Researcher: The target is the phosphocarrier protein HPr: MKEITVTVVDPVGLHARPATVAVNAASKFKSEVKVSYKGRTVNMKSIMGVMSLGIPTQSEITISCEGDDEDSAVKTIEDVLRAQKVIA

The starting antibody Fv is: VH: EVQLVESGAEVKKPGSSVKVSCKASGDTFSNYLRSWVRQAPGQGLEWMGGIWPKVDFINYAQKFQGRVTITADESTSTAYMELSSLRSEDTAVYYCARRVTRRTSSNILINVLDVWGQGTTVTVSS VL: QSALTQPASVSGSLGQSVTISCTGSSSDVRSGFAVSWYQQHPGKAPNLMIYDTNRASGVSNRFSGSKSGNTASLTISGLQAEDEADYYCSSDADNDKLVFGGGTKLTVL

Predicted structure:
Amino acid sequence: MKEITVTVVDPVGLHARPATVAVNAASKFKSEVKVSYKGRTVNMKSIMGVMSLGIPTQSEITISCEGDDEDSAVKTIEDVLRAQKVIA
Amino acid sequence: EVQLVESGAEVKKPGSSVKVSCKASGDTFSNYLRSWVRQAPGQGLEWMGGIWPKVDFINYAQKFQGRVTITADESTSTAYMELSSLRSEDTAVYYCARRVTRRTSSNILINVLDVWGQGTTVTVSS
Amino acid sequence: QSALTQPASVSGSLGQSVTISCTGSSSDVRSGFAVSWYQQHPGKAPNLMIYDTNRASGVSNRFSGSKSGNTASLTISGLQAEDEADYYCSSDADNDKLVFGGGTKLTVL
Repeated sequence: MKEITVTVVDPVGLHARPATVAVNAASKFKSEVKVSYKGRTVNMKSIMGVMSLGIPTQSEITISCEGDDEDSAVKTIEDVLRAQKVIA
Repeated sequence: EVQLVESGAEVKKPGSSVKVSCKASGDTFSNYLRSWVRQAPGQGLEWMGGIWPKVDFINYAQKFQGRVTITADESTSTAYMELSSLRSEDTAVYYCARRVTRRTSSNILINVLDVWGQGTTVTVSS
Repeated sequence: QSALTQPASVSGSLGQSVTISCTGSSSDVRSGFAVSWYQQHPGKAPNLMIYDTNRASGVSNRFSGSKSGNTASLTISGLQAEDEADYYCSSDADNDKLVFGGGTKLTVL
């Protein structure tokens, strides 16, 4: 298992289009991808799950990847979210 | 009261396309994932895909990838499902449904189809 | 992708109880296996009855959901003629893809 802890900086939080960006990035990998906020964890490949967390801007979240492609999953998801200015 | 009203029955020839509409009322259209499910005569339910306008999210079942297009018109509160290159096995009732997240008594989040349209019969025959 | 397996048919007499099973894959157990249950009468749209182990609004307390491991169960007590219908379980897959079981035809004798 590989995980990172990052800060959401998109002004809307992890909602709407930023949430879809995150879900689409996570969905490209075979690894299990989960996102945690304030002790609640959901499947990051689920738009309904991610939206249900209600993550506001400036929130700290943990993204975890577990599986054969976990190293590339963590790196790529972090790079995509940073490039799209979803996270710091 | 939330209602989903679908377009009328259609008879189509093989190789053509069909576009079924689903007009929602009683909720905020863009706030919900709008799903499509079909049922061939005497068969079970088969999920096709859905659209969530608020988050610009669309997904399709792998079986229909490349033949199905799901769209929405927020100004008319209407979702659409278009199936192309029709074959006789596409003869079915096509349902639209609203997908929502429910929290269970065991604090699990589960997605359900809580409101369904009346169904649109599409018959594909030579 | 999780396949959901249901028996093709079940039967019970008026006033008795029946149970319909829905079995998912063993991988579903670690992620918290849960299904929703739908009732469909002939010629009509499906109707949500149970989500996980909770009844949907307006559903009779004769309907109950339970689960153990990767198997969920719908139990209908005090069978009535109008309970004769098809019953489907459903669960989520990755990227909000939805899966239905094959359906169970309930016959009330």

Modeller: All structures and binding effects here are computed, and none has been tested experimentally.

Researcher: Numbering each chain sequentially, with H: for heavy, L: for light and no prefix for the target, estimate whether H:Arg99Phe improves, impairs or maintains binding.

Modeller: Likely maintains. Both side chains rest against Met48 from CDR-H3, suggesting that this contact needs no positive charge. The starting design remains the incumbent.

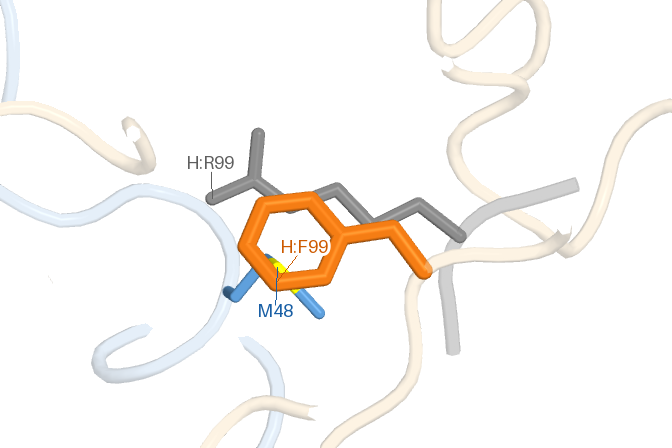
H:Arg99Phe beside Met48, with the old side chain gray, the new one orange and target residues blue. Dashes in these pictures mark polar contacts in a single prediction; some don't hold up in repeat predictions, and the text doesn't count them.

Researcher: Is binding gained or reduced with L:Asn95Trp?

Modeller: Greatly reduced, by prediction. This CDR-L3 asparagine only brushes Ser27 and Lys45, yet with tryptophan the complex cannot be modelled reliably. The large ring may not fit.

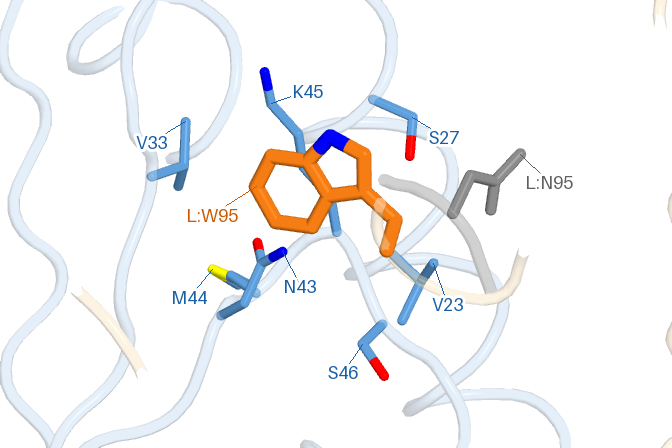
L:Asn95Trp overlaid on the earlier pose, near Ser27, Asn43 and Lys45.

Researcher: How does H:Val55Tyr affect the thermodynamic favourability of binding?

Modeller: It is predicted to go down. In CDR-H2, valine nestles against Ala16, Ile47 and Met51, while its backbone hydrogen-bonds to Thr20. The variant's placement is uncertain, but tyrosine may be too large for this nonpolar patch.

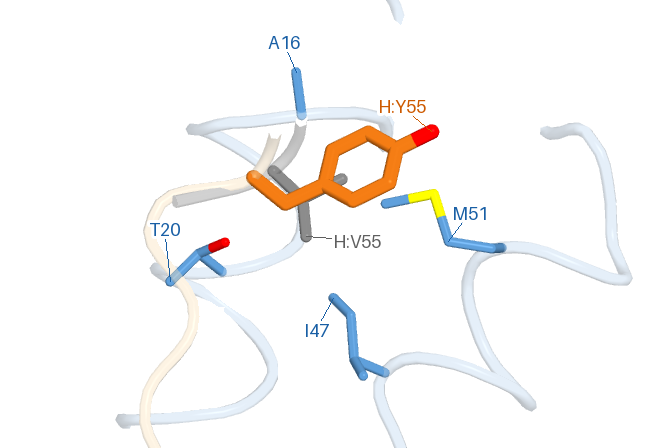
H:Val55Tyr with Ala16, Thr20, Ile47 and Met51.

Researcher: Estimate whether L:Asn95Glu improves, impairs or maintains binding.

Modeller: Likely maintains, so it is not kept. Glutamate lies against Lys45, which asparagine only grazes. The site seems to accept a slender polar side chain more readily than a bulky ring.

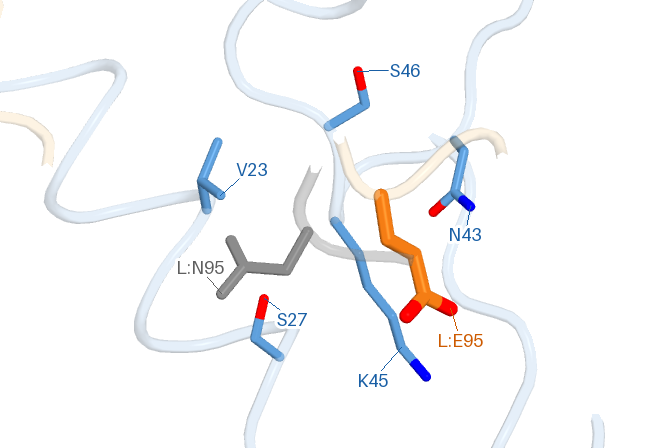
L:Asn95Glu near Ser27, Lys45 and Ser46.

Researcher: Is binding gained or reduced with H:Leu113Met?

Modeller: A gain is predicted, making this the incumbent. Neither residue at this CDR-H3 position touches the target consistently, so the contacts do not explain it.

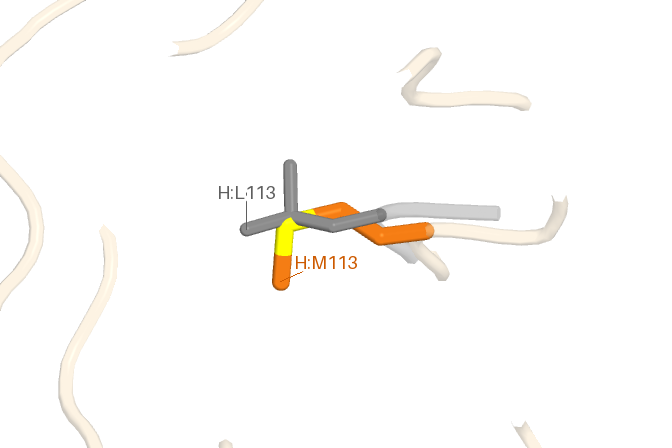
H:Leu113Met, with no target residue close enough to draw.

Researcher: What does H:Arg103Glu do to the favourability of binding?

Modeller: It is essentially unaffected in the prediction, and the incumbent stays. Glutamate contacts Arg40 and removes a pairing of like charges at CDR-H3, while H:Leu109 meets Val42 and L:Arg30 meets Glu32. Losses may offset this: H:Val55 parts from Thr20 and Ile47, and H:Asp56 loses its salt bridge to Arg17.

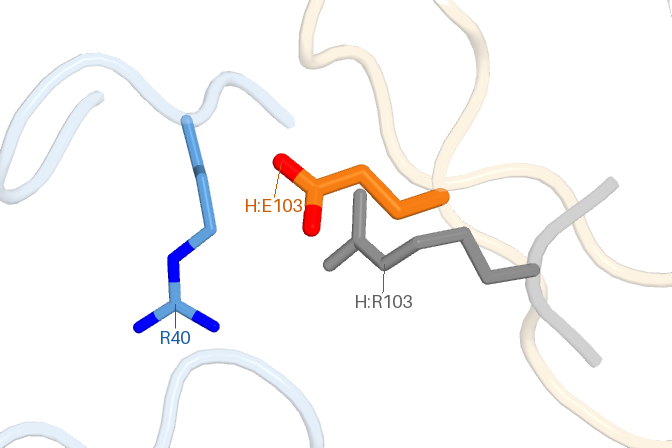
H:Arg103Glu beside Arg40.

Researcher: Estimate the combined effect of H:Lys54Ile, H:Arg99Leu and H:Ser106Glu.

Modeller: They likely impair binding severely. In the incumbent, H:Lys54 skims Ala16, H:Arg99 contacts Met48, and H:Ser106 has no lasting partner. The variant has no dependable placement, and this round cannot single out a cause.

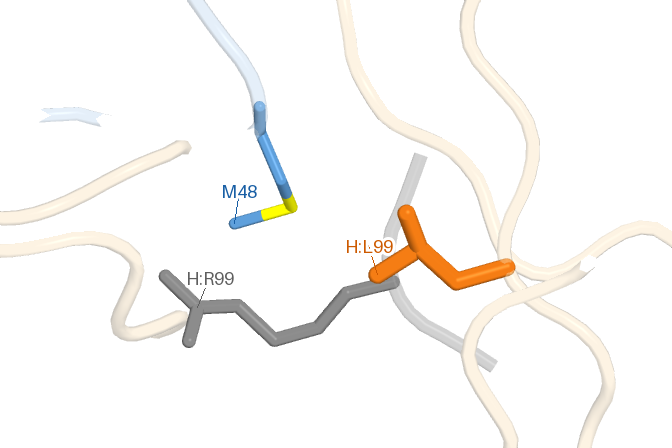
H:Arg99Leu beside Met48.

Researcher: Is binding gained or reduced with H:Trp52Phe, H:Ser106Glu and L:Ser31Arg?

Modeller: Gained, as modelled, and all three enter the incumbent. In CDR-L1, arginine turns a faint contact with the acidic Glu32 into a salt bridge. The smaller CDR-H2 ring keeps Met48 but gives up Ile47 and Met51, while H:Glu106 in CDR-H3 still finds no steady partner.

Elsewhere, H:Thr101 reaches Met48, and H:Asn107 and H:Leu109 form backbone hydrogen bonds with the backbone of Thr41, on a target strand. H:Val55 loses Thr20 and Ile47, and H:Asp56 loses Arg17. The new contacts may outweigh the old, but no single change can be credited.

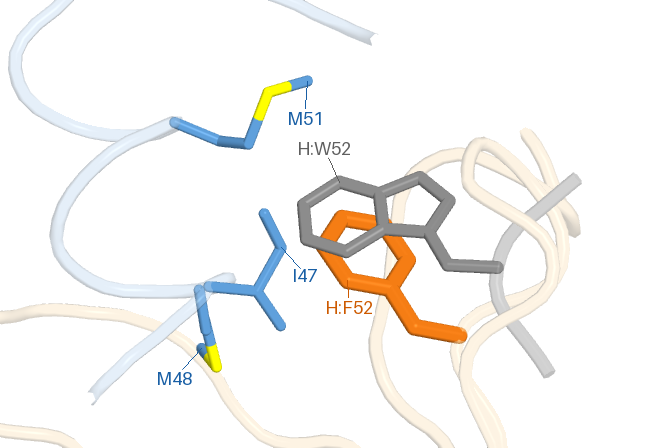
H:Trp52Phe with Ile47, Met48 and Met51.

Researcher: How is the favourability of binding affected by H:Lys54Ile alone?

Modeller: It is expected to fall. Neither residue holds a target contact from this CDR-H2 position, but the Thr41 backbone bonds disappear, as does the contact of H:Thr101 with Met48. Although L:Asp96 gains Ile47 and Met48, the change seems to carry an indirect cost.

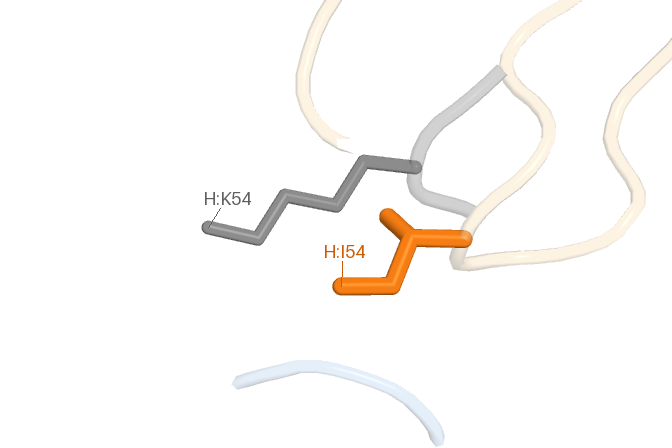
H:Lys54Ile, with no target residue within drawing range.

Researcher: Estimate whether L:Arg30Gly improves, impairs or maintains binding.

Modeller: Likely impairs, by a wide margin. This CDR-L1 arginine only grazes Glu32, Lys34 and Gly67, and glycine still grazes Glu32. However, H:Arg99 and H:Thr101 lose Met48 and H:Asn107 loses Thr41, despite new binder contacts with Ile47 and Met51. Flexible glycine may loosen the loop and shift the fit.

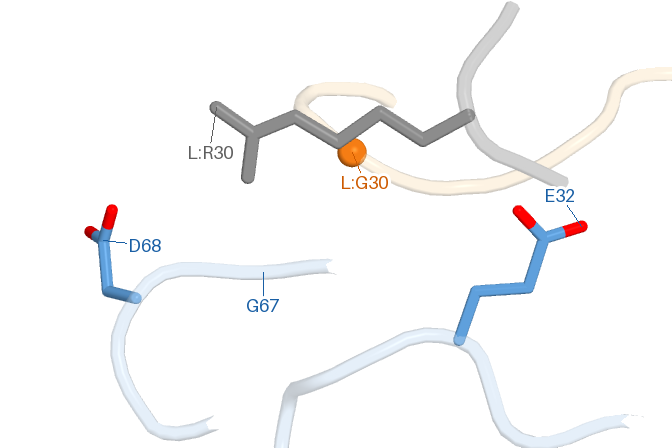
L:Arg30Gly near Glu32, Gly67 and Asp68.

Researcher: Is binding gained or reduced with H:Arg99Leu alone?

Modeller: Reduced, by prediction. Leucine still meets Met48, and H:Phe52 and L:Asp96 gain contacts, but H:Thr101 leaves Met48 and Ser52, and H:Asn107 loses its Thr41 bond. Since phenylalanine is tolerated in the starting design, shape or reach may matter more than charge.

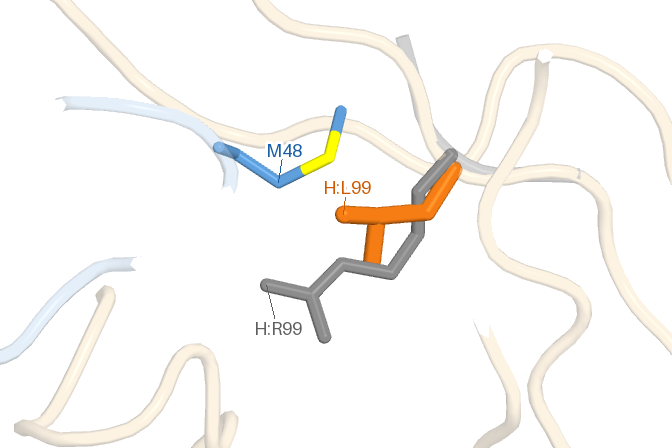
H:Arg99Leu beside Met48, with the old binder overlaid on the new pose.

Researcher: How do H:Thr101Ile, L:Asp94Gln and L:Asn95Gln together affect the favourability of binding?

Modeller: It drops steeply in the prediction. In the incumbent, H:Thr101 touches Met48 and Ser52, L:Asp94 hydrogen-bonds to Asn43 and forms a salt bridge with Lys45, and L:Asn95 now bonds to Ser27 and the Lys45 backbone. Disruption of this polar network is plausible, but the variant cannot be placed reliably and the changes cannot be separated.

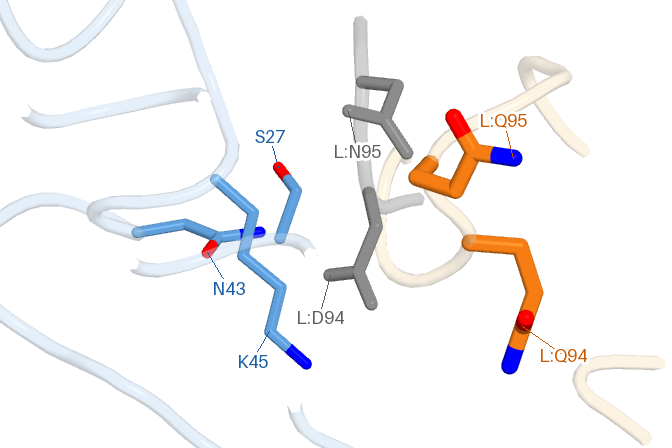
L:Asp94Gln and L:Asn95Gln overlaid on the earlier pose, with Ser27, Asn43 and Lys45.

Researcher: Estimate what H:Phe57Leu does to binding.

Modeller: It likely impairs it greatly. The CDR-H2 ring sits against Ile47, which leucine scarcely reaches. H:Lys54 gains Met51, but CDR-H3 loses contacts with Met48, Thr41 and Ser52. Being nonpolar is apparently not enough without the ring's reach.

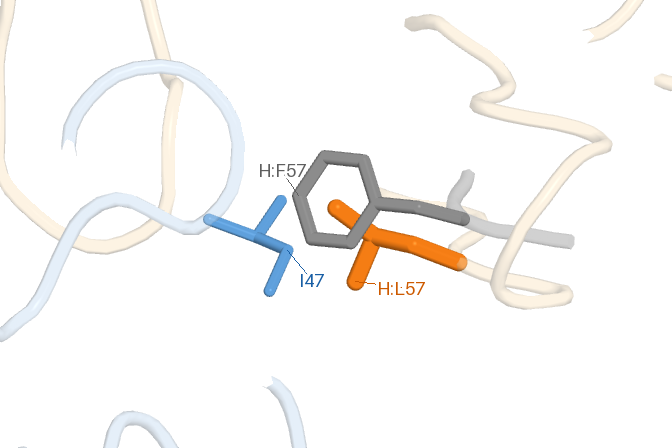
H:Phe57Leu beside Ile47.

Researcher: Is binding gained or reduced with L:Asn95Val?

Modeller: Sharply reduced, as computed, with no trustworthy bound structure. Valine's side chain cannot replace asparagine's hydrogen bonding around Ser27 and Lys45, and branching so near the backbone may strain the loop.

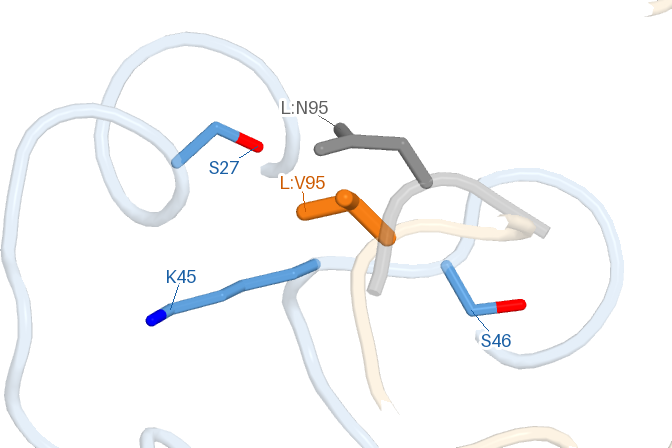
L:Asn95Val with Ser27, Lys45 and Ser46.

Researcher: How does L:Ala93Leu affect the thermodynamic favourability of binding?

Modeller: It is predicted to go up, and this becomes the incumbent. The CDR-L3 alanine brushes Asn43, whereas leucine has no persistent target contact. H:Phe52 regains Met51, so the benefit may be indirect.

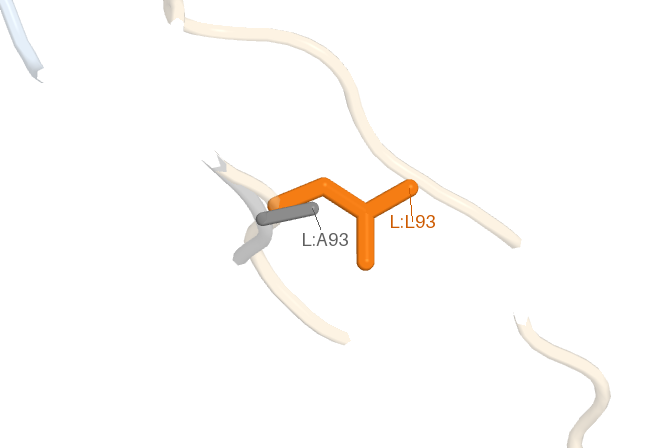
L:Ala93Leu, with no target residue near enough to show.

Researcher: Estimate whether H:Phe57Trp, L:Arg31Lys and L:Asn95Asp together improve, impair or maintain binding.

Modeller: They likely impair it. Tryptophan keeps Ile47 and adds Thr20, Val23 and Asn24. But lysine replaces the Glu32 salt bridge with a backbone hydrogen bond, and aspartate keeps Ser27 while losing part of the bonding to the Lys45 backbone, perhaps because its side chain cannot donate a hydrogen bond. The polar losses may outweigh the added packing, though no change is isolated.

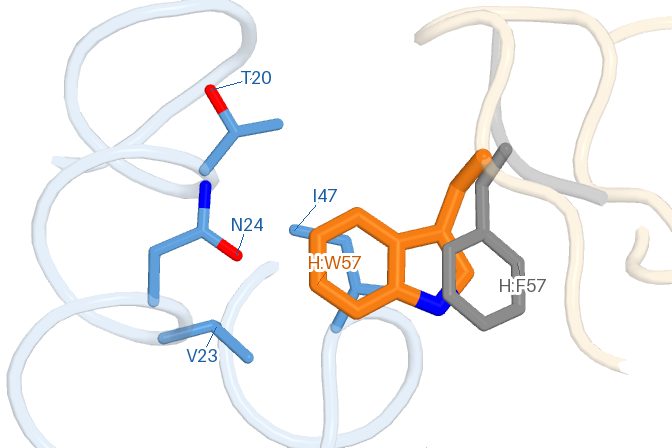
H:Phe57Trp with Thr20, Val23, Asn24 and Ile47.

Researcher: Is binding gained or reduced with H:Arg99Leu in this incumbent?

Modeller: Heavily reduced, by prediction. Both residues now only skim Met48. L:Arg30 gains a salt bridge to Glu32, but the Thr41 backbone bonds vanish and H:Val55 loses Met51. Leucine again seems to support the CDR-H3 shape poorly.

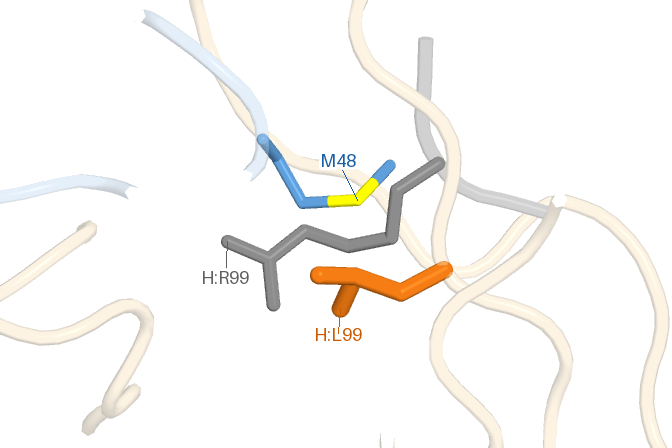
H:Arg99Leu near Met48.

Researcher: How is the favourability of binding affected by H:Ile108Glu?

Modeller: It is predicted to stay about level, so the incumbent stands. The CDR-H3 isoleucine lightly touches Thr41, while glutamate forms a salt bridge with Lys34. The cost of drawing those charges out of water may cancel their attraction.

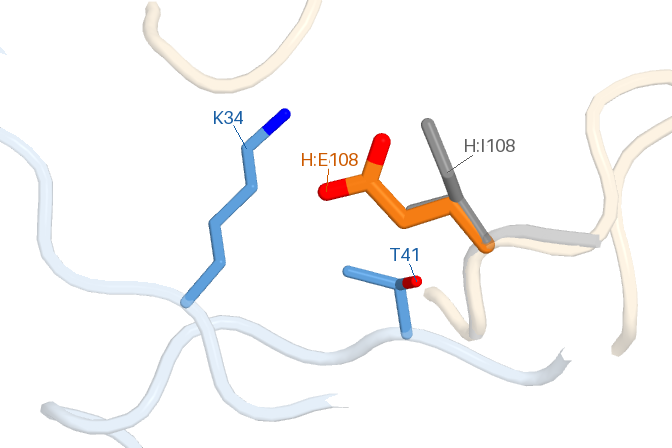
H:Ile108Glu with Lys34 and Thr41.

Researcher: Which design comes out best overall?

Modeller: The one carrying H:Trp52Phe, H:Ser106Glu, H:Leu113Met, L:Ser31Arg and L:Ala93Leu. It is predicted to bind far better than the start, with a confidently modelled interface: VH: EVQLVESGAEVKKPGSSVKVSCKASGDTFSNYLRSWVRQAPGQGLEWMGGIFPKVDFINYAQKFQGRVTITADESTSTAYMELSSLRSEDTAVYYCARRVTRRTSENILINVMDVWGQGTTVTVSS VL: QSALTQPASVSGSLGQSVTISCTGSSSDVRRGFAVSWYQQHPGKAPNLMIYDTNRASGVSNRFSGSKSGNTASLTISGLQAEDEADYYCSSDLDNDKLVFGGGTKLTVL

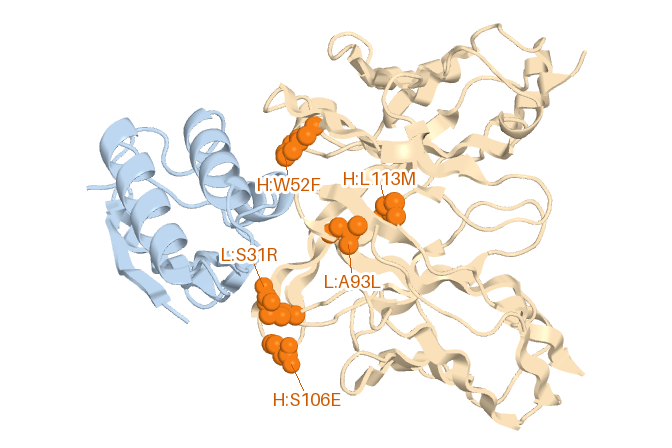
The whole final complex, with the target pale blue, the binder pale orange and side chains that differ from the start as orange spheres.

Researcher: What does this target want from a binder?

Modeller: The predictions favour nonpolar cover over the helical Ile47, Met48 and Met51, with aromatic rings at H:52 and H:57 and a compact valine at H:55. H:Leu33, H:Thr101 and H:Asn111 help surround Met48. Alongside, they favour backbone pairing of H:Asn107 and H:Leu109 with Thr41, which several poorer variants lose in part or whole.

On the light chain they favour matched polar partners: L:Arg31 for Glu32, L:Asp94 for Asn43 and Lys45, L:Asn95 for Ser27 and the Lys45 backbone, and L:Asp96 for Ser46 and the backbone beyond it. H:Met113 and L:Leu93 are favoured despite making no steady contact.

They disfavour tryptophan or valine at L:95, tyrosine at H:55, and leucine at H:57 or H:99. They also disfavour isoleucine at H:54 and glycine at L:30, so a residue that hardly meets the target is not necessarily free to change.